Biochemist: The target is a RidA family protein from the Bacteroidota/Chlorobiota group: MQRAAITDAKTIGPYSPAQQVGNFLFVSGQIGLNTLTGKLESQDIETETRQVLVNLMGILQSAGYDSSNVVSTNVYLKDINDFVKMNVVYAKYFQEGNYPTRATVQVAALPKDARIEISAIAYKSNKK

The starting nanobody, numbered sequentially, is: DVQLVESGGGLVQPGGSLRLSCAASGRSIKYYTVGWFRQAPGKAREFVVAINGLNETIDAVSLEGRFTISRDNAKNTVYLQINSLRPEDTAVYYCASGVRVGDVDSRSESAWDYWGQGTLVTVSS

Modelled complex:
Amino acid sequence: MQRAAITDAKTIGPYSPAQQVGNFLFVSGQIGLNTLTGKLESQDIETETRQVLVNLMGILQSAGYDSSNVVSTNVYLKDINDFVKMNVVYAKYFQEGNYPTRATVQVAALPKDARIEISAIAYKSNKK
Amino acid sequence: DVQLVESGGGLVQPGGSLRLSCAASGRSIKYYTVGWFRQAPGKAREFVVAINGLNETIDAVSLEGRFTISRDNAKNTVYLQINSLRPEDTAVYYCASGVRVGDVDSRSESAWDYWGQGTLVTVSS
Repeated sequence: MQRAAITDAKTIGPYSPAQQVGNFLFVSGQIGLNTLTGKLESQDIETETRQVLVNLMGILQSAGYDSSNVVSTNVYLKDINDFVKMNVVYAKYFQEGNYPTRATVQVAALPKDARIEISAIAYKSNKK
Repeated sequence: DVQLVESGGGLVQPGGSLRLSCAASGRSIKYYTVGWFRQAPGKAREFVVAINGLNETIDAVSLEGRFTISRDNAKNTVYLQINSLRPEDTAVYYCASGVRVGDVDSRSESAWDYWGQGTLVTVSS
């Protein structure tokens, strides 16, 4: 089984934005970098979560996937007390009745002092 | 394949207004940063304004707020409203789109992956 890096997104370190292996797409953890400035500028967890999910959806789309193809996410929070506010935003990017599996944990730190990071695995079957 | 097609350019009088359109195909613009650049004859292409997937905007300070960007996700189209046109605004206007992670500033031409062919705006003197 061959793997392929998704090359039309840029990164800041020694990792691929995503790797496609067969029908699976493995998407690196996204933080809420503002695509206008390249910086983490969100003022609250709700805005930062929106930026993370928009960044994630852009990578999915560049690889030919969409949110309905996401089968699993991991959510990393700086402060677990942001869980409810994060969920309200997160739910808007997936379809009720077809949410991906998920783990959510608090972490000691995230890159660039982010409040949230989300990684994903997507799957898209061949045509029937 | 992503394609960006600008339209709406033309000849206008000083003080007038134009609205340029950038129609995208091959990819939804909903999640991407889209921007406008311009190139006057004999000059380097320069940043005008950009909008991200959260509808936040950044513009070139020297343009004094005369250039407003907006997005219609249903039509997969981005607009540039140009007001109070001046002869120095005469240029070919380009639409650009890209996805970015990292510290690269959108005001830099090298930050953008996809470009349209441009539309000419001429402001008579």

Structural biologist: Every structure and binding verdict here is a computed prediction, not a measurement.

Biochemist: Is Lys30Ser/Gly53Asn/Glu56Asp/Val101Thr in the nanobody likely to harm binding?

Structural biologist: No, it is predicted to help greatly and becomes the incumbent. Ser30 hydrogen-bonds to target Gln61, where lysine has no steady partner. Asn53 improves on glycine's glancing contact, packing against target Val54 and bonding to Gln51 and Asn55. Thr101 gains a backbone bond with target Thr35, while Asp56 gives up a bond to target Asn34. No single change can take the credit.

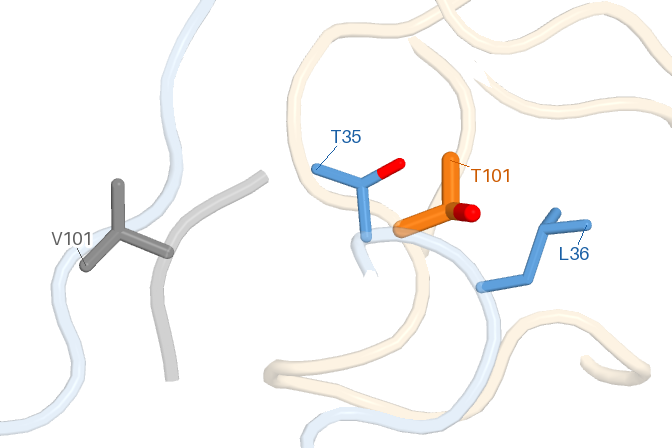
Val101Thr beside target Thr35 and Leu36, with the old binder laid onto the new pose (old side chain gray, new orange, target blue). These views use one predicted model apiece and draw its polar contacts as dashes; the discussion ignores those that don't recur across predictions.

Biochemist: Is Gly98Phe a gain, a loss or neutral?

Structural biologist: A predicted gain, and it is kept. Glycine makes no steady contact from this CDR3 position, whereas the ring rests on target Thr35, probably burying more surface.

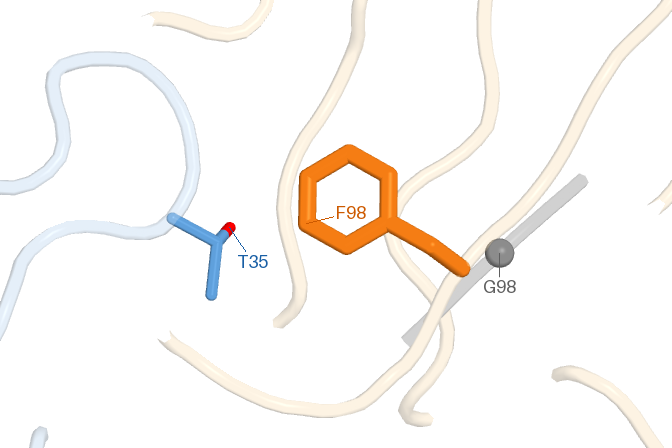
Gly98Phe beside target Thr35.

Biochemist: Arg100His and the incumbent bind about equally: true or false?

Structural biologist: True, as modelled, so Arg100 stays. Arginine's hydrogen bond to the backbone of target Lys10 gives way to histidine packing on Ala9 and Lys10, apparently an even trade.

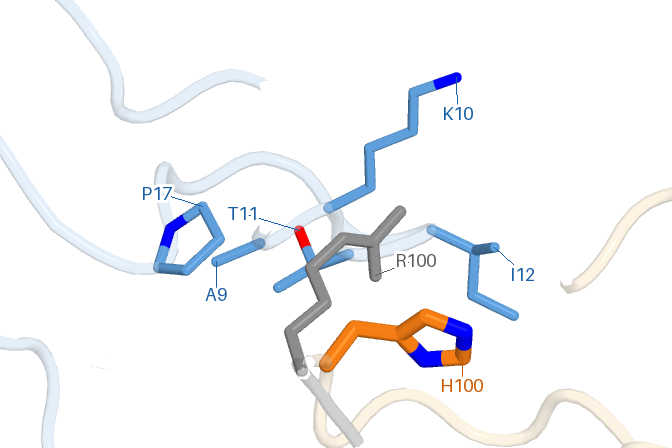
Arg100His near target Ala9, Lys10 and Pro17.

Biochemist: Is Tyr31Gln/Phe98Tyr/Arg100Pro/Ser106Val likely to hurt?

Structural biologist: Yes, predicted binding is far worse. The mutant cannot be placed reliably, so its contacts are unknown. It replaces Tyr31, which lies against target Val54, Met57 and Gln61, along with residues engaging target Thr35, Lys10 and Leu36. Any of these could matter.

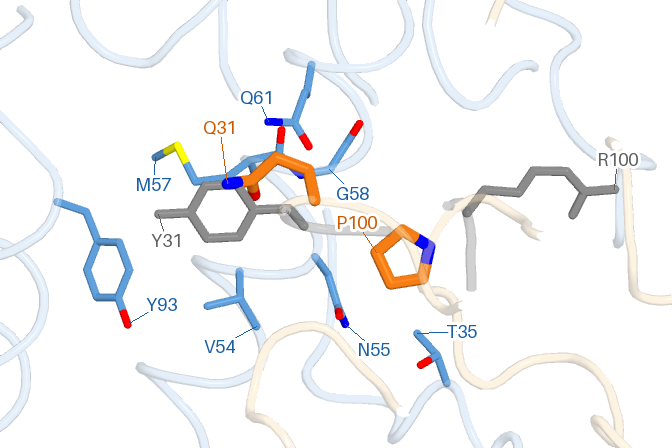
Arg100Pro and Tyr31Gln laid onto the incumbent's pose, with target Val54, Met57 and Gln61.

Biochemist: How would you label Ser28Arg/Asn53Ala/Phe98Leu/Thr101Ile?

Structural biologist: A large predicted loss. Arg28 holds target Gln61 only through its backbone, Ala53 cannot bond to target Gln51 or Asn55, and Leu98 scarcely reaches target Thr35. Ile101 finds new packing on target Asn55 and Ile59, but the individual effects cannot be separated.

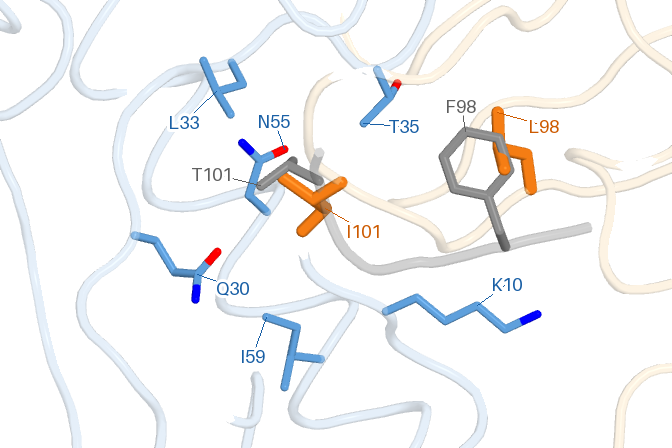
Thr101Ile and Phe98Leu with target Thr35, Asn55 and Ile59.

Biochemist: Suppose I claim Ile58Glu binds about as well as the incumbent.

Structural biologist: False; it is expected to bind worse. Isoleucine packs against target Leu36, which glutamate only grazes, and binder Ser106 loses its backbone pairing with that leucine. A charged group probably suits this greasy spot poorly.

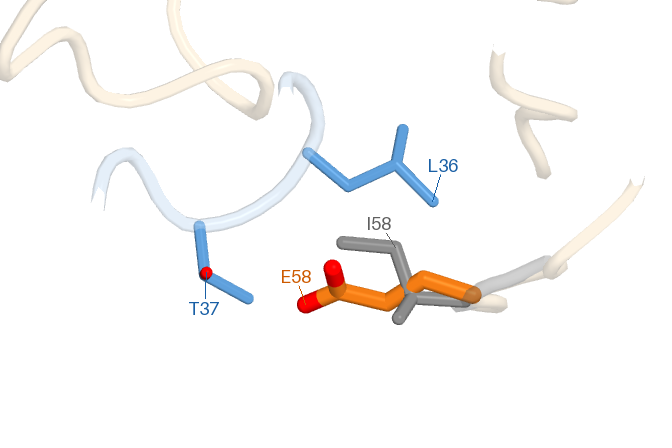
Ile58Glu beside target Leu36 and Thr37.

Biochemist: Would Asn53Asp be harmful?

Structural biologist: Yes, likely harmful. Aspartate loses the bonds to target Gln51 and Asn55, and neighboring binder Asn52 and Leu54 lose contacts too. I infer that a negative charge sits badly against this helix.

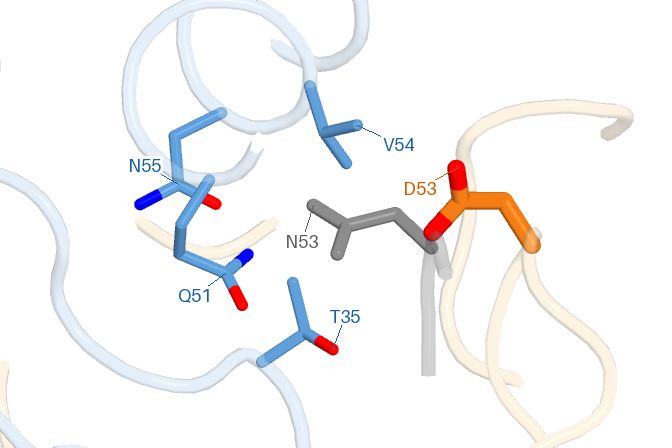
Asn53Asp with target Gln51, Val54 and Asn55.

Biochemist: Gain, loss or neutral for Ile29Val/Ser30Lys/Ile58Leu/Ser110Tyr?

Structural biologist: A computed loss. Lys30 drops serine's hydrogen bonds to target Gln61, and Tyr110 drops a backbone bond to target Lys10. Leu58 still packs on target Leu36 and Val29 stays marginal, though that clears neither of blame.

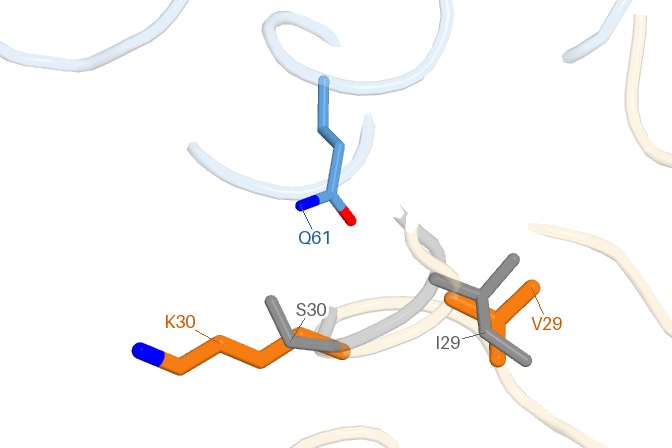
Ser30Lys and Ile29Val beside target Gln61.

Biochemist: True or false: Asp103Gly leaves binding about the same?

Structural biologist: False; it is predicted to bind better and becomes the incumbent. Aspartate's salt bridge to target Lys112 disappears, and glycine only brushes target Ile12, Thr37 and Gly38. The contacts don't explain the gain, though glycine may let CDR3 settle more comfortably.

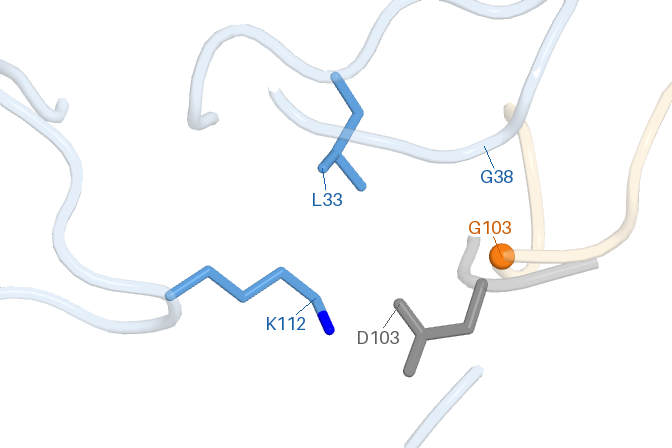
Asp103Gly with target Leu33, Gly38 and Lys112.

Biochemist: Is Thr33Asn likely to weaken binding?

Structural biologist: Yes, that is the prediction. Asparagine keeps the hydrogen bond to target Thr35 and adds packing on Leu36, but binder Phe98, Thr101 and Ser106 each lose a contact with that target loop. Threonine's compact shape may fit its surroundings better.

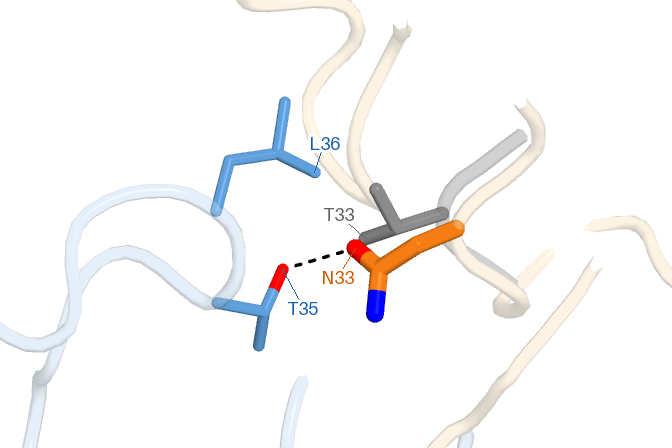
Thr33Asn beside target Thr35 and Leu36.

Biochemist: Which label does Asn53Gly get?

Structural biologist: Neutral, by prediction, so Asn53 stays. Glycine gives up the bonds to target Gln51 and Asn55 and hardly meets Val54. Those contacts therefore seem to add little overall, which suggests aspartate's cost comes from something beyond losing them.

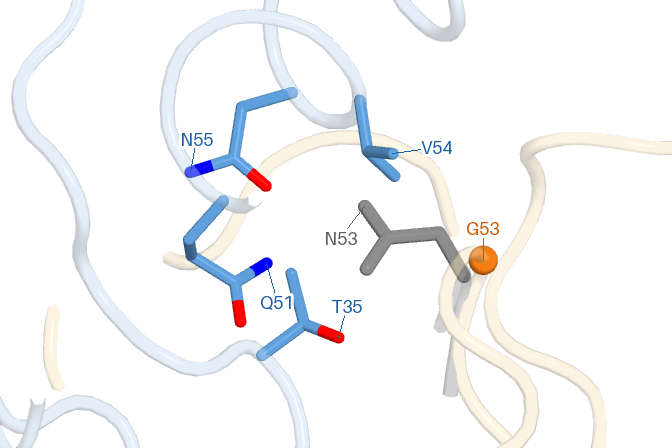
Asn53Gly with target Gln51, Val54 and Asn55.

Biochemist: Leu54Gly roughly matches the incumbent: true or false?

Structural biologist: False; modelled binding is far worse. Leucine in CDR2 lies across target Arg50, Gln51 and Val54, and glycine has no side chain to cover that helical surface. CDR1 contacts with target Gln61 and Ser62 also slip, so the leucine probably acts as an anchor.

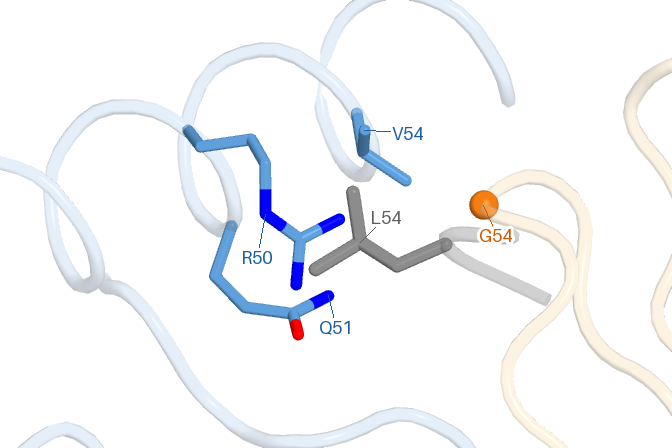
Leu54Gly with target Arg50, Gln51 and Val54.

Biochemist: Should I expect harm from Asn53Glu?

Structural biologist: Yes, severe harm is predicted. Glutamate still bonds to target Gln51 and swaps Asn55 for Thr35, but binder Ser28 and Ser30 lose their bonds to target Gln61. Both acids fare poorly where glycine is tolerated, pointing to charge, perhaps aggravated here by length.

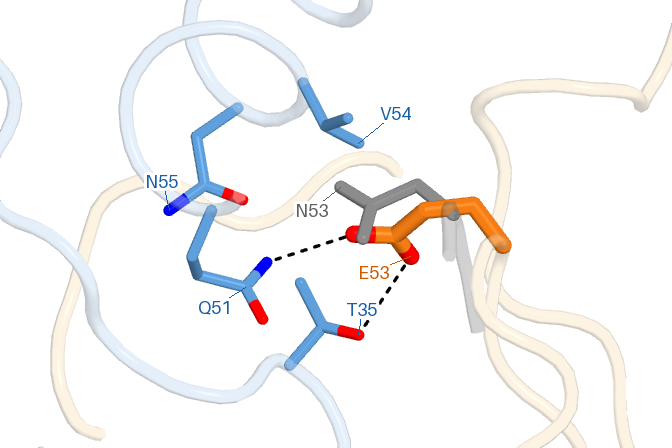
Asn53Glu with target Thr35, Gln51 and Asn55.

Biochemist: How do you classify Ser30Arg/Asn53Gly/Asp105Pro/Ser110Glu?

Structural biologist: As a large predicted loss. The pose shifts, Arg30 loses serine's hold on target Gln61, and other CDR1 bonds go too. Pro105 and Glu110 replace residues with only faint contacts. Gly53 is neutral alone, so suspicion falls on the other changes or their combination.

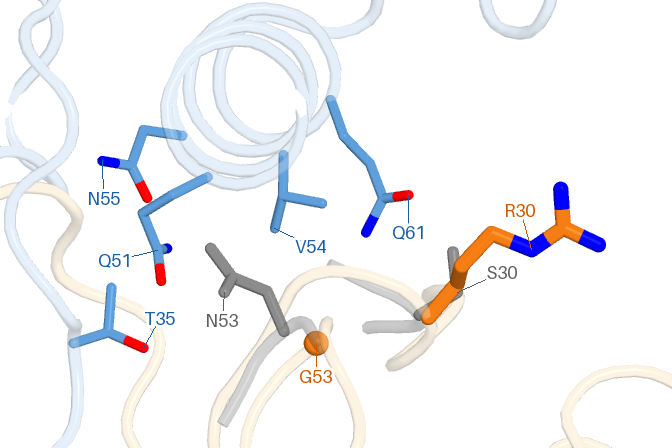
Asn53Gly and Ser30Arg with target Gln51, Asn55 and Gln61.

Biochemist: Is it true that Ile29Val and the incumbent bind about equally?

Structural biologist: No, the mutant is computed to bind worse. Either residue merely skims target Gln61, so direct contacts offer no explanation. Isoleucine might help support the shape of CDR1.

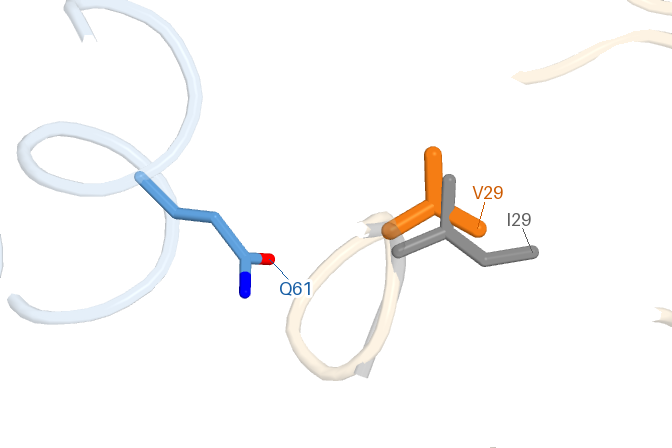
Ile29Val beside target Gln61.

Biochemist: Is Asp56Leu likely to be detrimental?

Structural biologist: Yes, predicted binding falls. Aspartate barely reaches target Leu36, and leucine gains no real packing there or on Asn34. Some CDR3 contacts rearrange, but the cause is unclear.

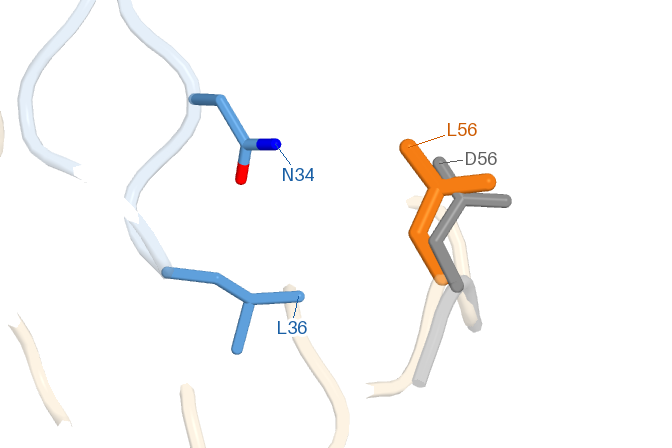
Asp56Leu near target Asn34 and Leu36.

Biochemist: And Thr33Ala: gain, loss or neutral?

Structural biologist: A large modelled loss. Alanine lacks the hydroxyl that bonds to target Thr35, and binder Ser106 loses its backbone pairing with target Leu36. Asparagine keeps the Thr35 bond and costs less, suggesting that both bonding and shape matter.

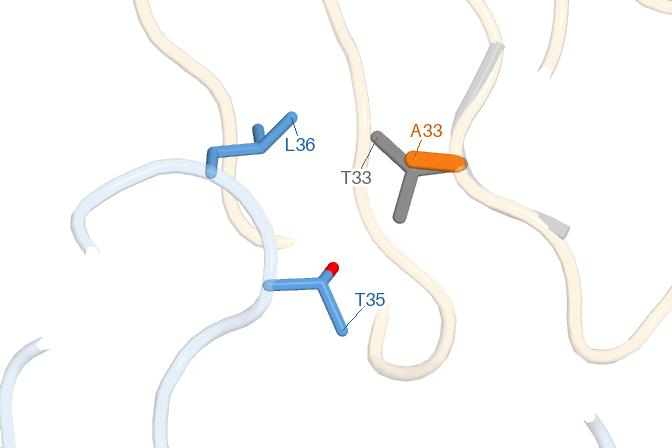
Thr33Ala beside target Thr35 and Leu36.

Biochemist: Which design comes out best overall?

Structural biologist: Lys30Ser/Gly53Asn/Glu56Asp/Gly98Phe/Val101Thr/Asp103Gly, which has a confidently modelled interface and is predicted to bind far better than the start: DVQLVESGGGLVQPGGSLRLSCAASGRSISYYTVGWFRQAPGKAREFVVAINNLNDTIDAVSLEGRFTISRDNAKNTVYLQINSLRPEDTAVYYCASFVRTGGVDSRSESAWDYWGQGTLVTVSS

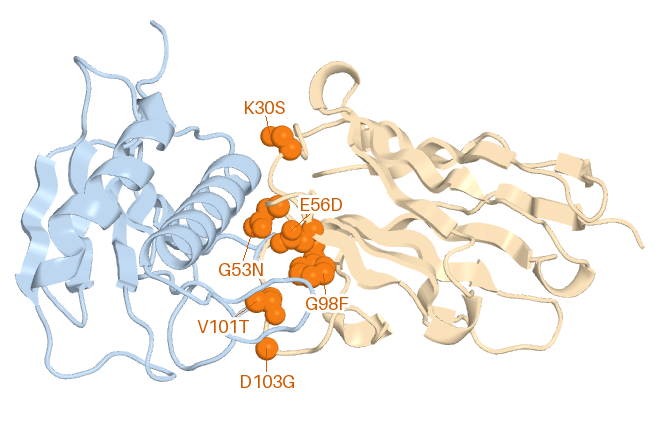
The final complex, with the target pale blue, the binder pale orange and side chains that differ from the start as orange spheres.

Biochemist: What does this target want from a binder?

Structural biologist: The predictions favor holding a helix and a loop together. Along the target helix from Arg50 to Ser62, they favor hydrophobic bulk at binder Leu54. Binder Tyr31 also packs there, and small, polar Ser28 and Ser30 bond to target Gln61, although these three are changed only in combinations.

Around target Thr35 and Leu36, they favor a compact hydrogen-bonding threonine at binder position 33, an aromatic ring at 98 and a hydrophobic side chain at 58, with Ser106 pairing to the target backbone. Away from the main contacts, they prefer binder Ile29, Asp56 and Gly103.

They disfavor acids at binder positions 53 and 58, and trimming the side chains at 33 or 54. A polar contact alone is a poor guide: position 53 tolerates glycine, and position 103 is predicted to do better with glycine than with a salt-bridging aspartate.